Target, the polymerase beta nucleotidyltransferase domain-containing protein from unclassified Nitratiruptor: MFDKSTIVEKLKSYFSTKQEIKFAYLFGSVASDKAFSLSDIDIAVMCSKKCNVMELMAQLSYLLKFDEVEVVDLSQTHNLRLIKEIIQKGIVLKDSPTREEWELQKYHQALDFINHTKVIYGY
Starting binder, an antibody Fv with a heavy and a light variable domain: VH: EVQLVQSGAEVKKPGESLKISCRGSGYSFTNSRIGWVRQMPGKGLEWMGIIFMGYSDARYSPSFQGQVTISADKSINTAYLQWSSLKASDTAMYYCARLNSDFPILAGGLEYWGQGTLVTVSS VL: DIQMTQSPSSLSASVGDRVTITCRASQSVPMGLNWYQQKPGKTPKLLIYAISNLQSGVPSRFSGSGSGTDFTLTISSLQPEDFATYYCQQLLLSGGLSFGQGTKVEIK

The predicted pose of the binder on its target:
Amino acid sequence: MFDKSTIVEKLKSYFSTKQEIKFAYLFGSVASDKAFSLSDIDIAVMCSKKCNVMELMAQLSYLLKFDEVEVVDLSQTHNLRLIKEIIQKGIVLKDSPTREEWELQKYHQALDFINHTKVIYGY
Amino acid sequence: EVQLVQSGAEVKKPGESLKISCRGSGYSFTNSRIGWVRQMPGKGLEWMGIIFMGYSDARYSPSFQGQVTISADKSINTAYLQWSSLKASDTAMYYCARLNSDFPILAGGLEYWGQGTLVTVSS
Amino acid sequence: DIQMTQSPSSLSASVGDRVTITCRASQSVPMGLNWYQQKPGKTPKLLIYAISNLQSGVPSRFSGSGSGTDFTLTISSLQPEDFATYYCQQLLLSGGLSFGQGTKVEIK
Repeated sequence: MFDKSTIVEKLKSYFSTKQEIKFAYLFGSVASDKAFSLSDIDIAVMCSKKCNVMELMAQLSYLLKFDEVEVVDLSQTHNLRLIKEIIQKGIVLKDSPTREEWELQKYHQALDFINHTKVIYGY
Repeated sequence: EVQLVQSGAEVKKPGESLKISCRGSGYSFTNSRIGWVRQMPGKGLEWMGIIFMGYSDARYSPSFQGQVTISADKSINTAYLQWSSLKASDTAMYYCARLNSDFPILAGGLEYWGQGTLVTVSS
Repeated sequence: DIQMTQSPSSLSASVGDRVTITCRASQSVPMGLNWYQQKPGKTPKLLIYAISNLQSGVPSRFSGSGSGTDFTLTISSLQPEDFATYYCQQLLLSGGLSFGQGTKVEIK
């Protein structure tokens, strides 16, 4: 496995050429500097249409010379605890003008789900 | 090293057009958000707007919507602030700054600032 | 837009004093609240990001705290180089990325 800084730079370069991907994150143990040789490389993506997850996994495994690459399609997942982890602790690999609004919406949804209470702030 | 270098001071008359620039170096530009901040003589900092460099997509503060144009030339990593018809009230210092977008909404900031461009508009 | 109101607008203090500056948001702001320092004739400098994290190279006498709508910048022992104007900023693009009006810290 490449070191974290090399992984991040390779991933940013890769995603910069992908017009179909709105935004993307590195998350999990590599993003938090807790990775070891058996750790996965965890990547989350939001595509303008449904992501081709299998193609992305194959291309990213080749790019990173590493077989244990996991890809999450953010448009298809309902795992609010995972989404909260991504938006609190992730590293942005590709930015988009729509990213902040999506993050705020999901942050509010995740807090409401976890706390069983109303969204704390009202905008 | 990350640097933002702005174009030089301008002395203009009311009604003239002006385009000032902010050129970045020492970082990846595809995820960059460049903001413009006005400071009128003896006054505080005012947010004008932001451009998503990878998209050439500008967003404006309501106070500045329709008053200025923010644009970019990503081939030379340069953002622009432009007036079609200057007013005496446009006399101010104008800063560009890079909004850190490597992290989700919770960890950003205007980490790097240009040196400022003084614009003086007088008859 | 989210309005940011700083208090006080100015203050006079002596070297060694503890200085407290407050910033109040018109709406709740999640974690995206920064503090900047600007000395006369100089470019603004980021001091504190995400409410309480010191930017690299910033002395430990600076600290930030707060939540919701109420935030505080504290200088535990004011130094001669700390005489400046301080700005808070909220970082929600949908909230206008707005700055507070500033707090000028002057020598007594």

Residues are numbered sequentially along each chain shown, so antibody positions may differ from standard schemes. Every structure here is a computed model, and every statement about binding is a prediction read from such models, not a measurement.

The modelled site on the target combined a helical face, including I87, Q88, E100, L104, Y107 and H108, with the strand residues Y25, I91 and V92 and a loop running through G90, D95, S96 and P97. It offered greasy patches beside charged groups: K12 and R99 were positive, D95 and E100 negative.

In the starting model, heavy R33 (CDR-H1) formed salt bridges with target D95 and E100, and heavy D102 (CDR-H3) formed one with target K12. Heavy F52 and Y55 (CDR-H2) lay against target S96 and P97. Heavy P104, I105 and L106, at the tip of CDR-H3, covered the strand and helix residues. The light chain contributed less, mainly through L92 and L93 (CDR-L3) and a few contacts near the target's C-terminus. This design was the first incumbent.

The first mutant carried heavy P104L + light S28R, in CDR-H3 and CDR-L1. Per the model, binding moved sharply downward relative to the incumbent. P104 had packed against target Y25, I87, G90 and V92, and S28 against target Y121. Neither new side chain could be placed reliably, so the contacts offered no explanation, and the two changes could not be separated. The incumbent stayed.

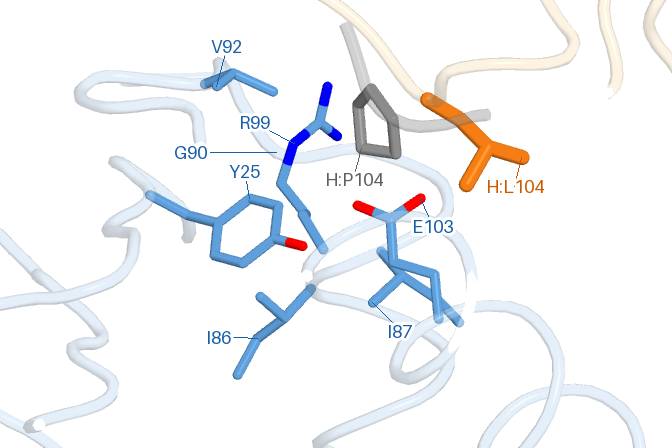
Heavy P104L near target Y25, I87, G90 and V92, with the old side chain in gray, the new one in orange and target residues in blue. These views use one predicted model apiece and draw its polar contacts as dashes; only those that persist from model to model count as bonds in the text.

The next mutant was heavy F52D, in CDR-H2. The reading was a probable large loss in predicted affinity. F52 had rested on target S96 and P97, whereas D52 had no dependable placement. A likely reason is charge: aspartate put a negative group in a spot that had held a greasy ring, close to the target's own D95. The incumbent stayed.

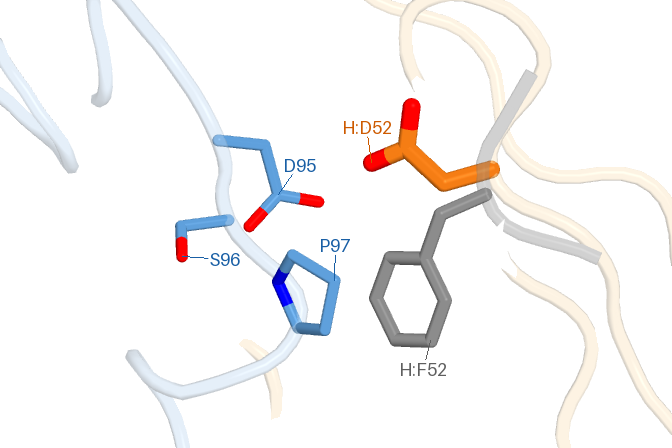
Heavy F52D, laid onto the earlier design's pose, beside target D95, S96 and P97.

Heavy F103L, in CDR-H3, came next. In this binder the change was predicted to boost binding, by a plain margin. Both side chains only grazed the target, around G90, V92 and R99, so direct contact did not explain the gain. The whole pose shifted, however. Heavy R59 gained a salt bridge with target E100, light M31 met target Y107 and light L93 met target H108, while heavy P104 lost V92, heavy L106 lost Q88 and light P30 lost Y121. The mutant became the incumbent.

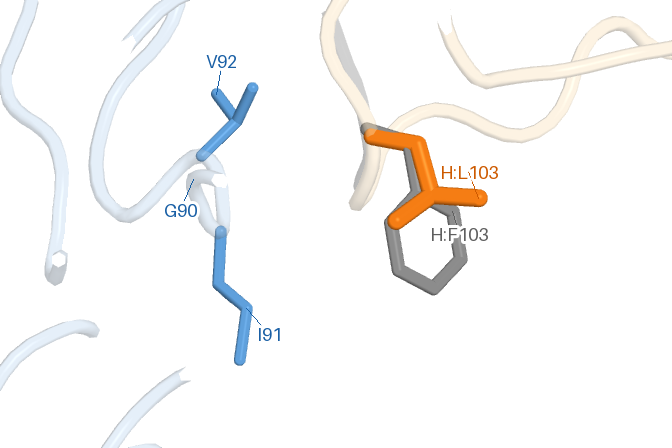
Heavy F103L beside target G90, I91 and V92.

Heavy P104I + light M31V followed, in CDR-H3 and CDR-L1. Predicted affinity for the target worsened greatly. I104 kept the proline's contacts with target I87 and G90 and added Y25 and Q88, while V31 still touched target Y107. More contact therefore came with a much poorer prediction, which the contacts did not explain. Nor could the blame be assigned to either change. The incumbent stayed.

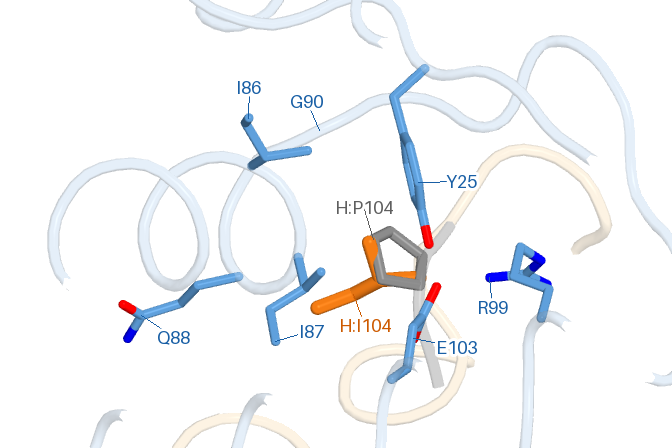
Heavy P104I among target Y25, I87, Q88 and G90.

In heavy S101Y, also in CDR-H3, a small polar side chain gave way to a large aromatic one. Against the incumbent, the mutant was predicted to underperform by a wide margin. S101 had only brushed target V92, and Y101 added no more than light touches to D95 and R99. Elsewhere, heavy R33 and R59 both lost their salt bridges with target E100, a plausible reason for the fall, despite new contacts from heavy N31 and light L92. The incumbent stayed.

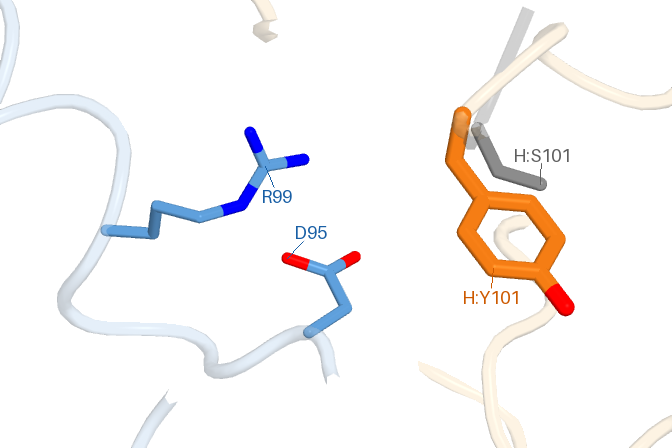
Heavy S101Y near target D95 and R99.

Heavy F52L + light P30Y paired a CDR-H2 change with one in CDR-L1. Introduced into this binder, the pair was predicted to improve binding plainly. L52 still lay against target S96 and P97, though it gave up D95. The larger difference was at light 30: P30 had merely skimmed target Y107, while Y30 packed on Q88, Y107, L111 and I114, hydrogen-bonded to Q88 and made a backbone hydrogen bond to Y107. That broad new contact probably helped, but the pair was never split. Both changes were carried forward in the new incumbent.

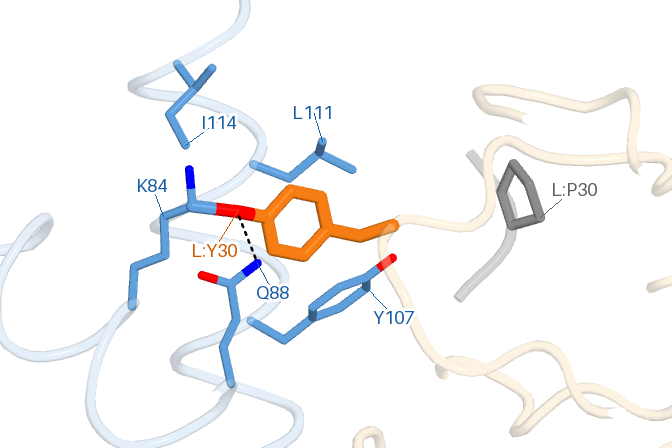
Light P30Y among target Q88, Y107, L111 and I114, with the old binder laid onto the new pose.

Heavy M53P + heavy D102N touched CDR-H2 and CDR-H3. Per the model, binding moved sharply downward. Position 53 had no steady target contact before or after. At 102, the salt bridge with target K12 became a hydrogen bond, while the backbone pairing with target V92 survived. Neutral asparagine cannot replace aspartate's charge, which may have contributed, but M53P could not be excluded as the cause. Heavy R33 also lost its bridge to target E100. The incumbent stayed.

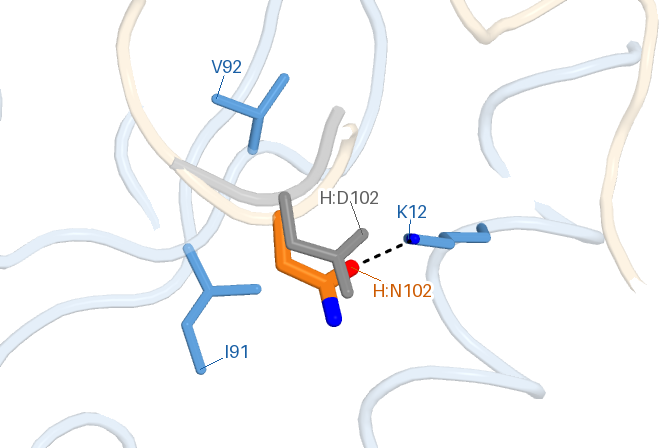
Heavy D102N beside target K12, I91 and V92.

Heavy L103I revisited the CDR-H3 position where leucine now sat. The reading was probably no real difference in predicted affinity. I103 grazed the same target residues as L103 had: G90, V92 and R99. The two side chains are similar in size and equally nonpolar, which probably accounts for the tie. Light L93 picked up target H108 and L111 without visible benefit. The incumbent stayed, with L103.

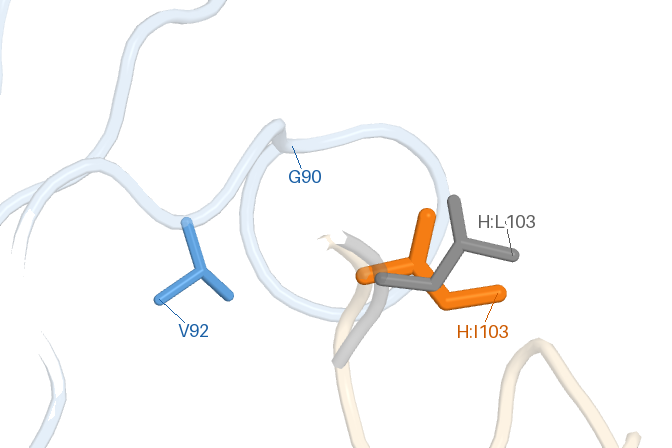
Heavy L103I beside target G90 and V92.

Heavy Y55L + heavy L106Y combined CDR-H2 and CDR-H3 changes. In this binder they were predicted to reduce binding greatly. Y55 had packed on target S96 and P97, its side chain hydrogen-bonded to the backbone of D95; L55 kept only P97, and leucine has no polar group with which to restore the bond. Y106 held target Y107 and added L104. The losses in CDR-H2 may have mattered, but the pair left the cause open. The incumbent stayed.

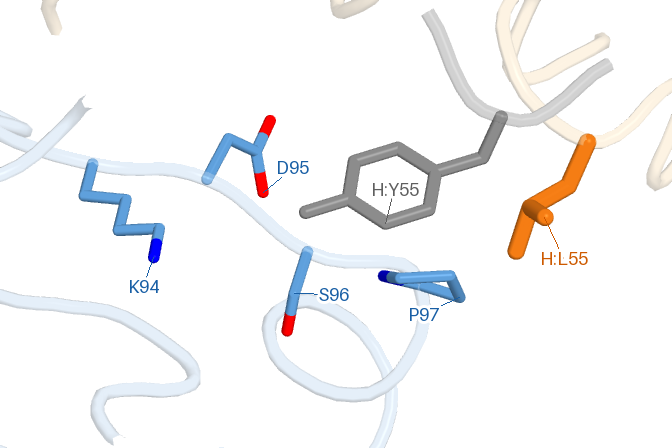
Heavy Y55L near target D95, S96 and P97.

Light Y30W, in CDR-L1, exchanged one aromatic side chain for a larger one. Predicted affinity for the target worsened greatly. Y30's contacts with target Q88, L111 and I114 disappeared, as did its hydrogen bonds to Q88 and Y107. W30 kept Y107 and reached K84, I87 and A110 instead. Tryptophan's extra bulk may have prevented it from settling as tyrosine had. The incumbent stayed.

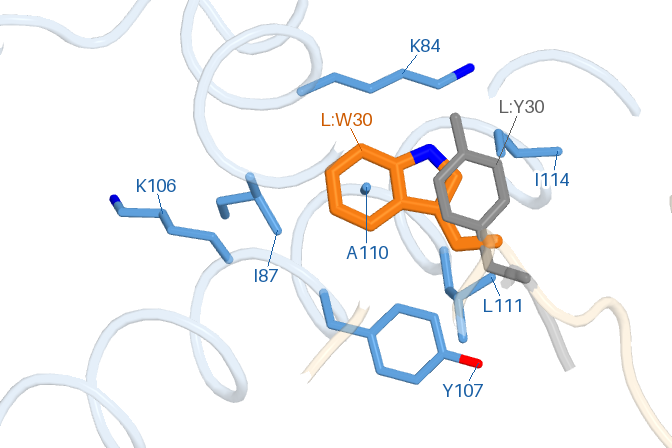
Light Y30W among target K84, I87, Y107, A110, L111 and I114.

Heavy A58T + light G95S, in CDR-H2 and CDR-L3, made two small residues slightly larger and polar. Against the incumbent, the mutant was predicted to underperform plainly. Position 58 had no steady contact with the target in either form, and at 95 the glycine's faint touch on target E100 and L104 was lost. Such minor differences hardly explain the result, and the changes were not separated. The incumbent stayed.

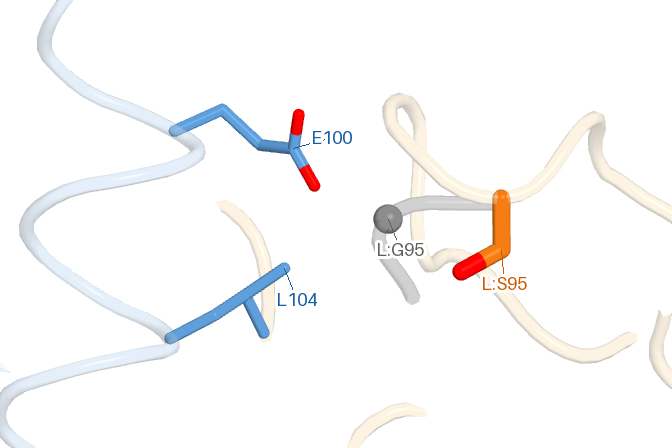
Light G95S near target E100 and L104.

Heavy A107R placed a long, positively charged side chain near the end of CDR-H3. Introduced into this binder, it was predicted to impair binding plainly. A107 had only grazed target I87 and Q88; R107 packed on Q88 and hydrogen-bonded to its backbone. These gains did not rescue the prediction, perhaps because a small residue suited this spot better than a bulky charged one. The incumbent stayed.

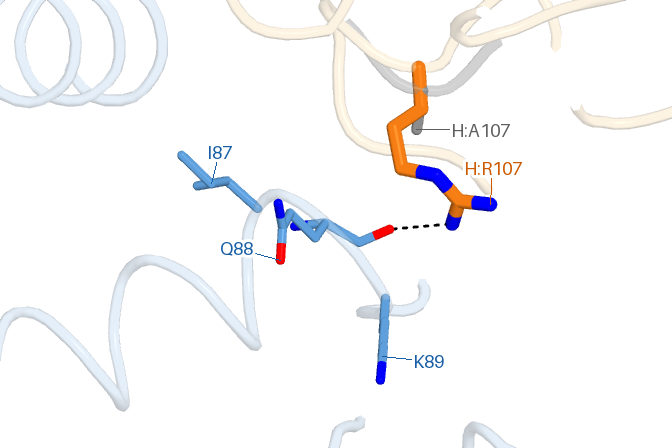
Heavy A107R beside target I87 and Q88.

Heavy Y55F + heavy P104L again joined CDR-H2 to CDR-H3. Per the model, binding moved sharply downward. The incumbent's Y55 had met target D95, S96 and P97, and its P104 had met I87 and G90. Neither replacement was placed dependably, so no contact-based reason can be given, and the fault could lie with either change or both. The incumbent stayed.

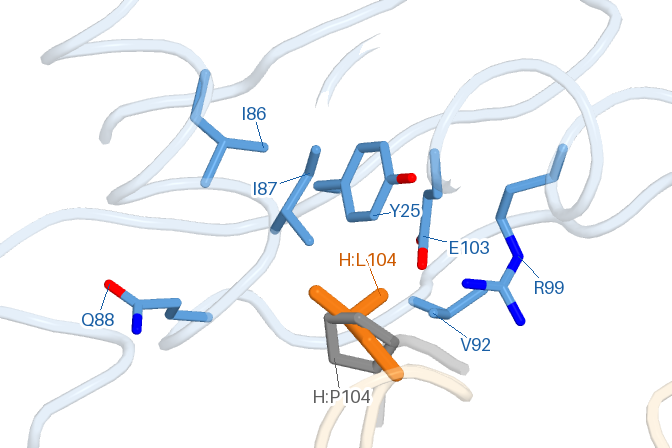
Heavy P104L near target Y25, I87, Q88 and V92.

Heavy L103F restored the starting design's phenylalanine in CDR-H3. The reading was a probable, plain loss in predicted affinity. F103 grazed target G90, V92 and R99 just as leucine had, so its own contacts explained little. Heavy Y55 lost its hydrogen bond to the backbone of target D95, while light L93 gained H108 and L111. The result agreed with the earlier gain from the reverse change. The incumbent stayed.

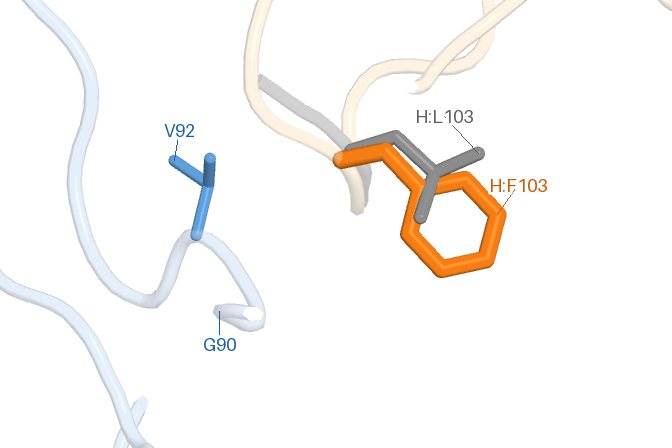
Heavy L103F beside target G90 and V92.

Heavy L52N + heavy P104Y altered CDR-H2 and CDR-H3 together. In this binder they were predicted to reduce binding greatly. L52 had packed on target S96 and P97, and P104 on I87 and G90. Neither new side chain had a trustworthy position. Asparagine is more polar than leucine and so less suited to a greasy contact, but the share owed to each change remained unknown. The incumbent stayed.

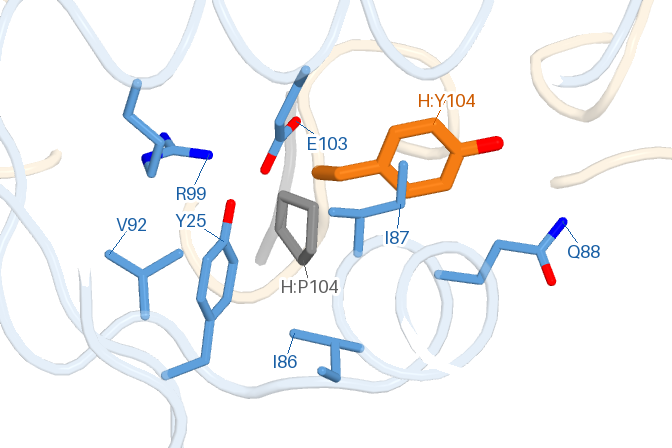
Heavy P104Y near target Y25, I87, Q88 and V92.

Heavy L106M + light M31F altered CDR-H3 and CDR-L1, both near target Y107. Predicted affinity for the target improved plainly. M106 kept Y107 and added L104. F31 kept Q88 and Y107, added I87 and made a backbone hydrogen bond to Y107, as did light G32. Meanwhile the CDR-H2 contacts thinned: L52 lost S96, Y55 its hydrogen bond to D95, and D57 its contact with P97. The added nonpolar and aromatic contact probably outweighed those losses, though neither change was tested alone. Both were carried forward.

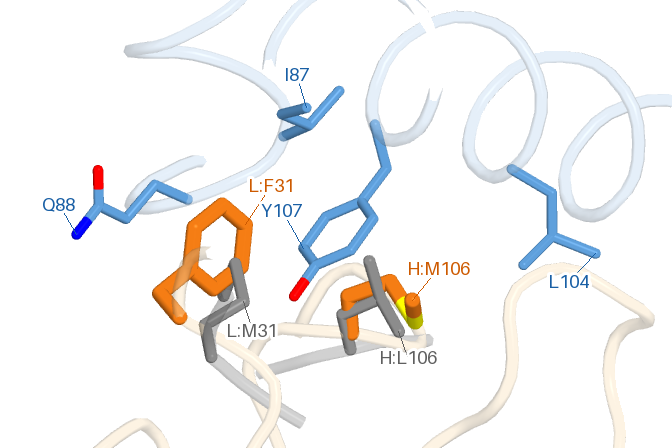
Light M31F and heavy L106M around target I87, Q88, L104 and Y107.

This last mutant was the best design overall, predicted to bind far better than the start. It carried heavy F52L, F103L and L106M with light P30Y and M31F.
Final binder: VH: EVQLVQSGAEVKKPGESLKISCRGSGYSFTNSRIGWVRQMPGKGLEWMGIILMGYSDARYSPSFQGQVTISADKSINTAYLQWSSLKASDTAMYYCARLNSDLPIMAGGLEYWGQGTLVTVSS VL: DIQMTQSPSSLSASVGDRVTITCRASQSVYFGLNWYQQKPGKTPKLLIYAISNLQSGVPSRFSGSGSGTDFTLTISSLQPEDFATYYCQQLLLSGGLSFGQGTKVEIK

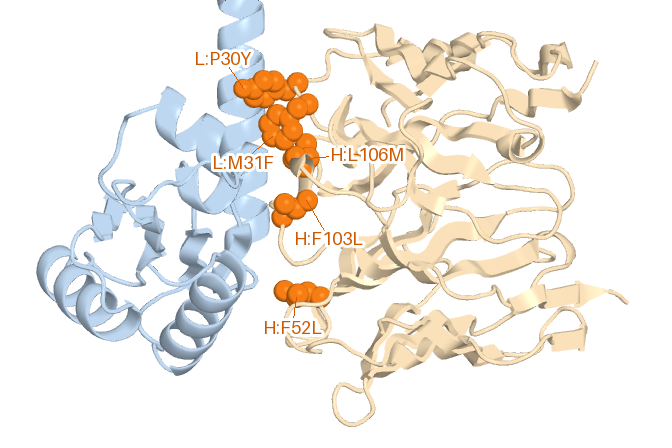
The whole final complex, with the target in pale blue, the binder in pale orange and the side chains that differ from the start as orange spheres.

For this target, the predictions favored a binder that combined charge pairing with a snug, mostly nonpolar surface. Heavy R33 and R59 faced target E100, R33 also faced D95, and heavy D102 faced K12. Those charges look worth keeping, though D102 was tested only alongside another change.

Around target Y107, the best model used aromatic side chains at light 30 and 31 and methionine at heavy 106. Tyrosine at light 30 was favored over tryptophan, so aromatic character alone was not enough. At heavy 52, leucine appeared in the best design, while aspartate fared badly alone and asparagine badly in a pair; a nonpolar side chain is the safer choice against target S96 and P97. At heavy 103, leucine or isoleucine was favored over phenylalanine.

Heavy P104 is best left alone: leucine, isoleucine and tyrosine all came with large predicted losses, though always beside a second change. Heavy Y55 deserves similar, equally tentative caution, and its hydrogen bond to D95 was not essential, being absent from the best model. The predictions also advise against bulk at heavy 101 and a long charged side chain at heavy 107. Finally, extra contacts are a poor guide by themselves, since several mutants gained them and were still predicted to bind worse.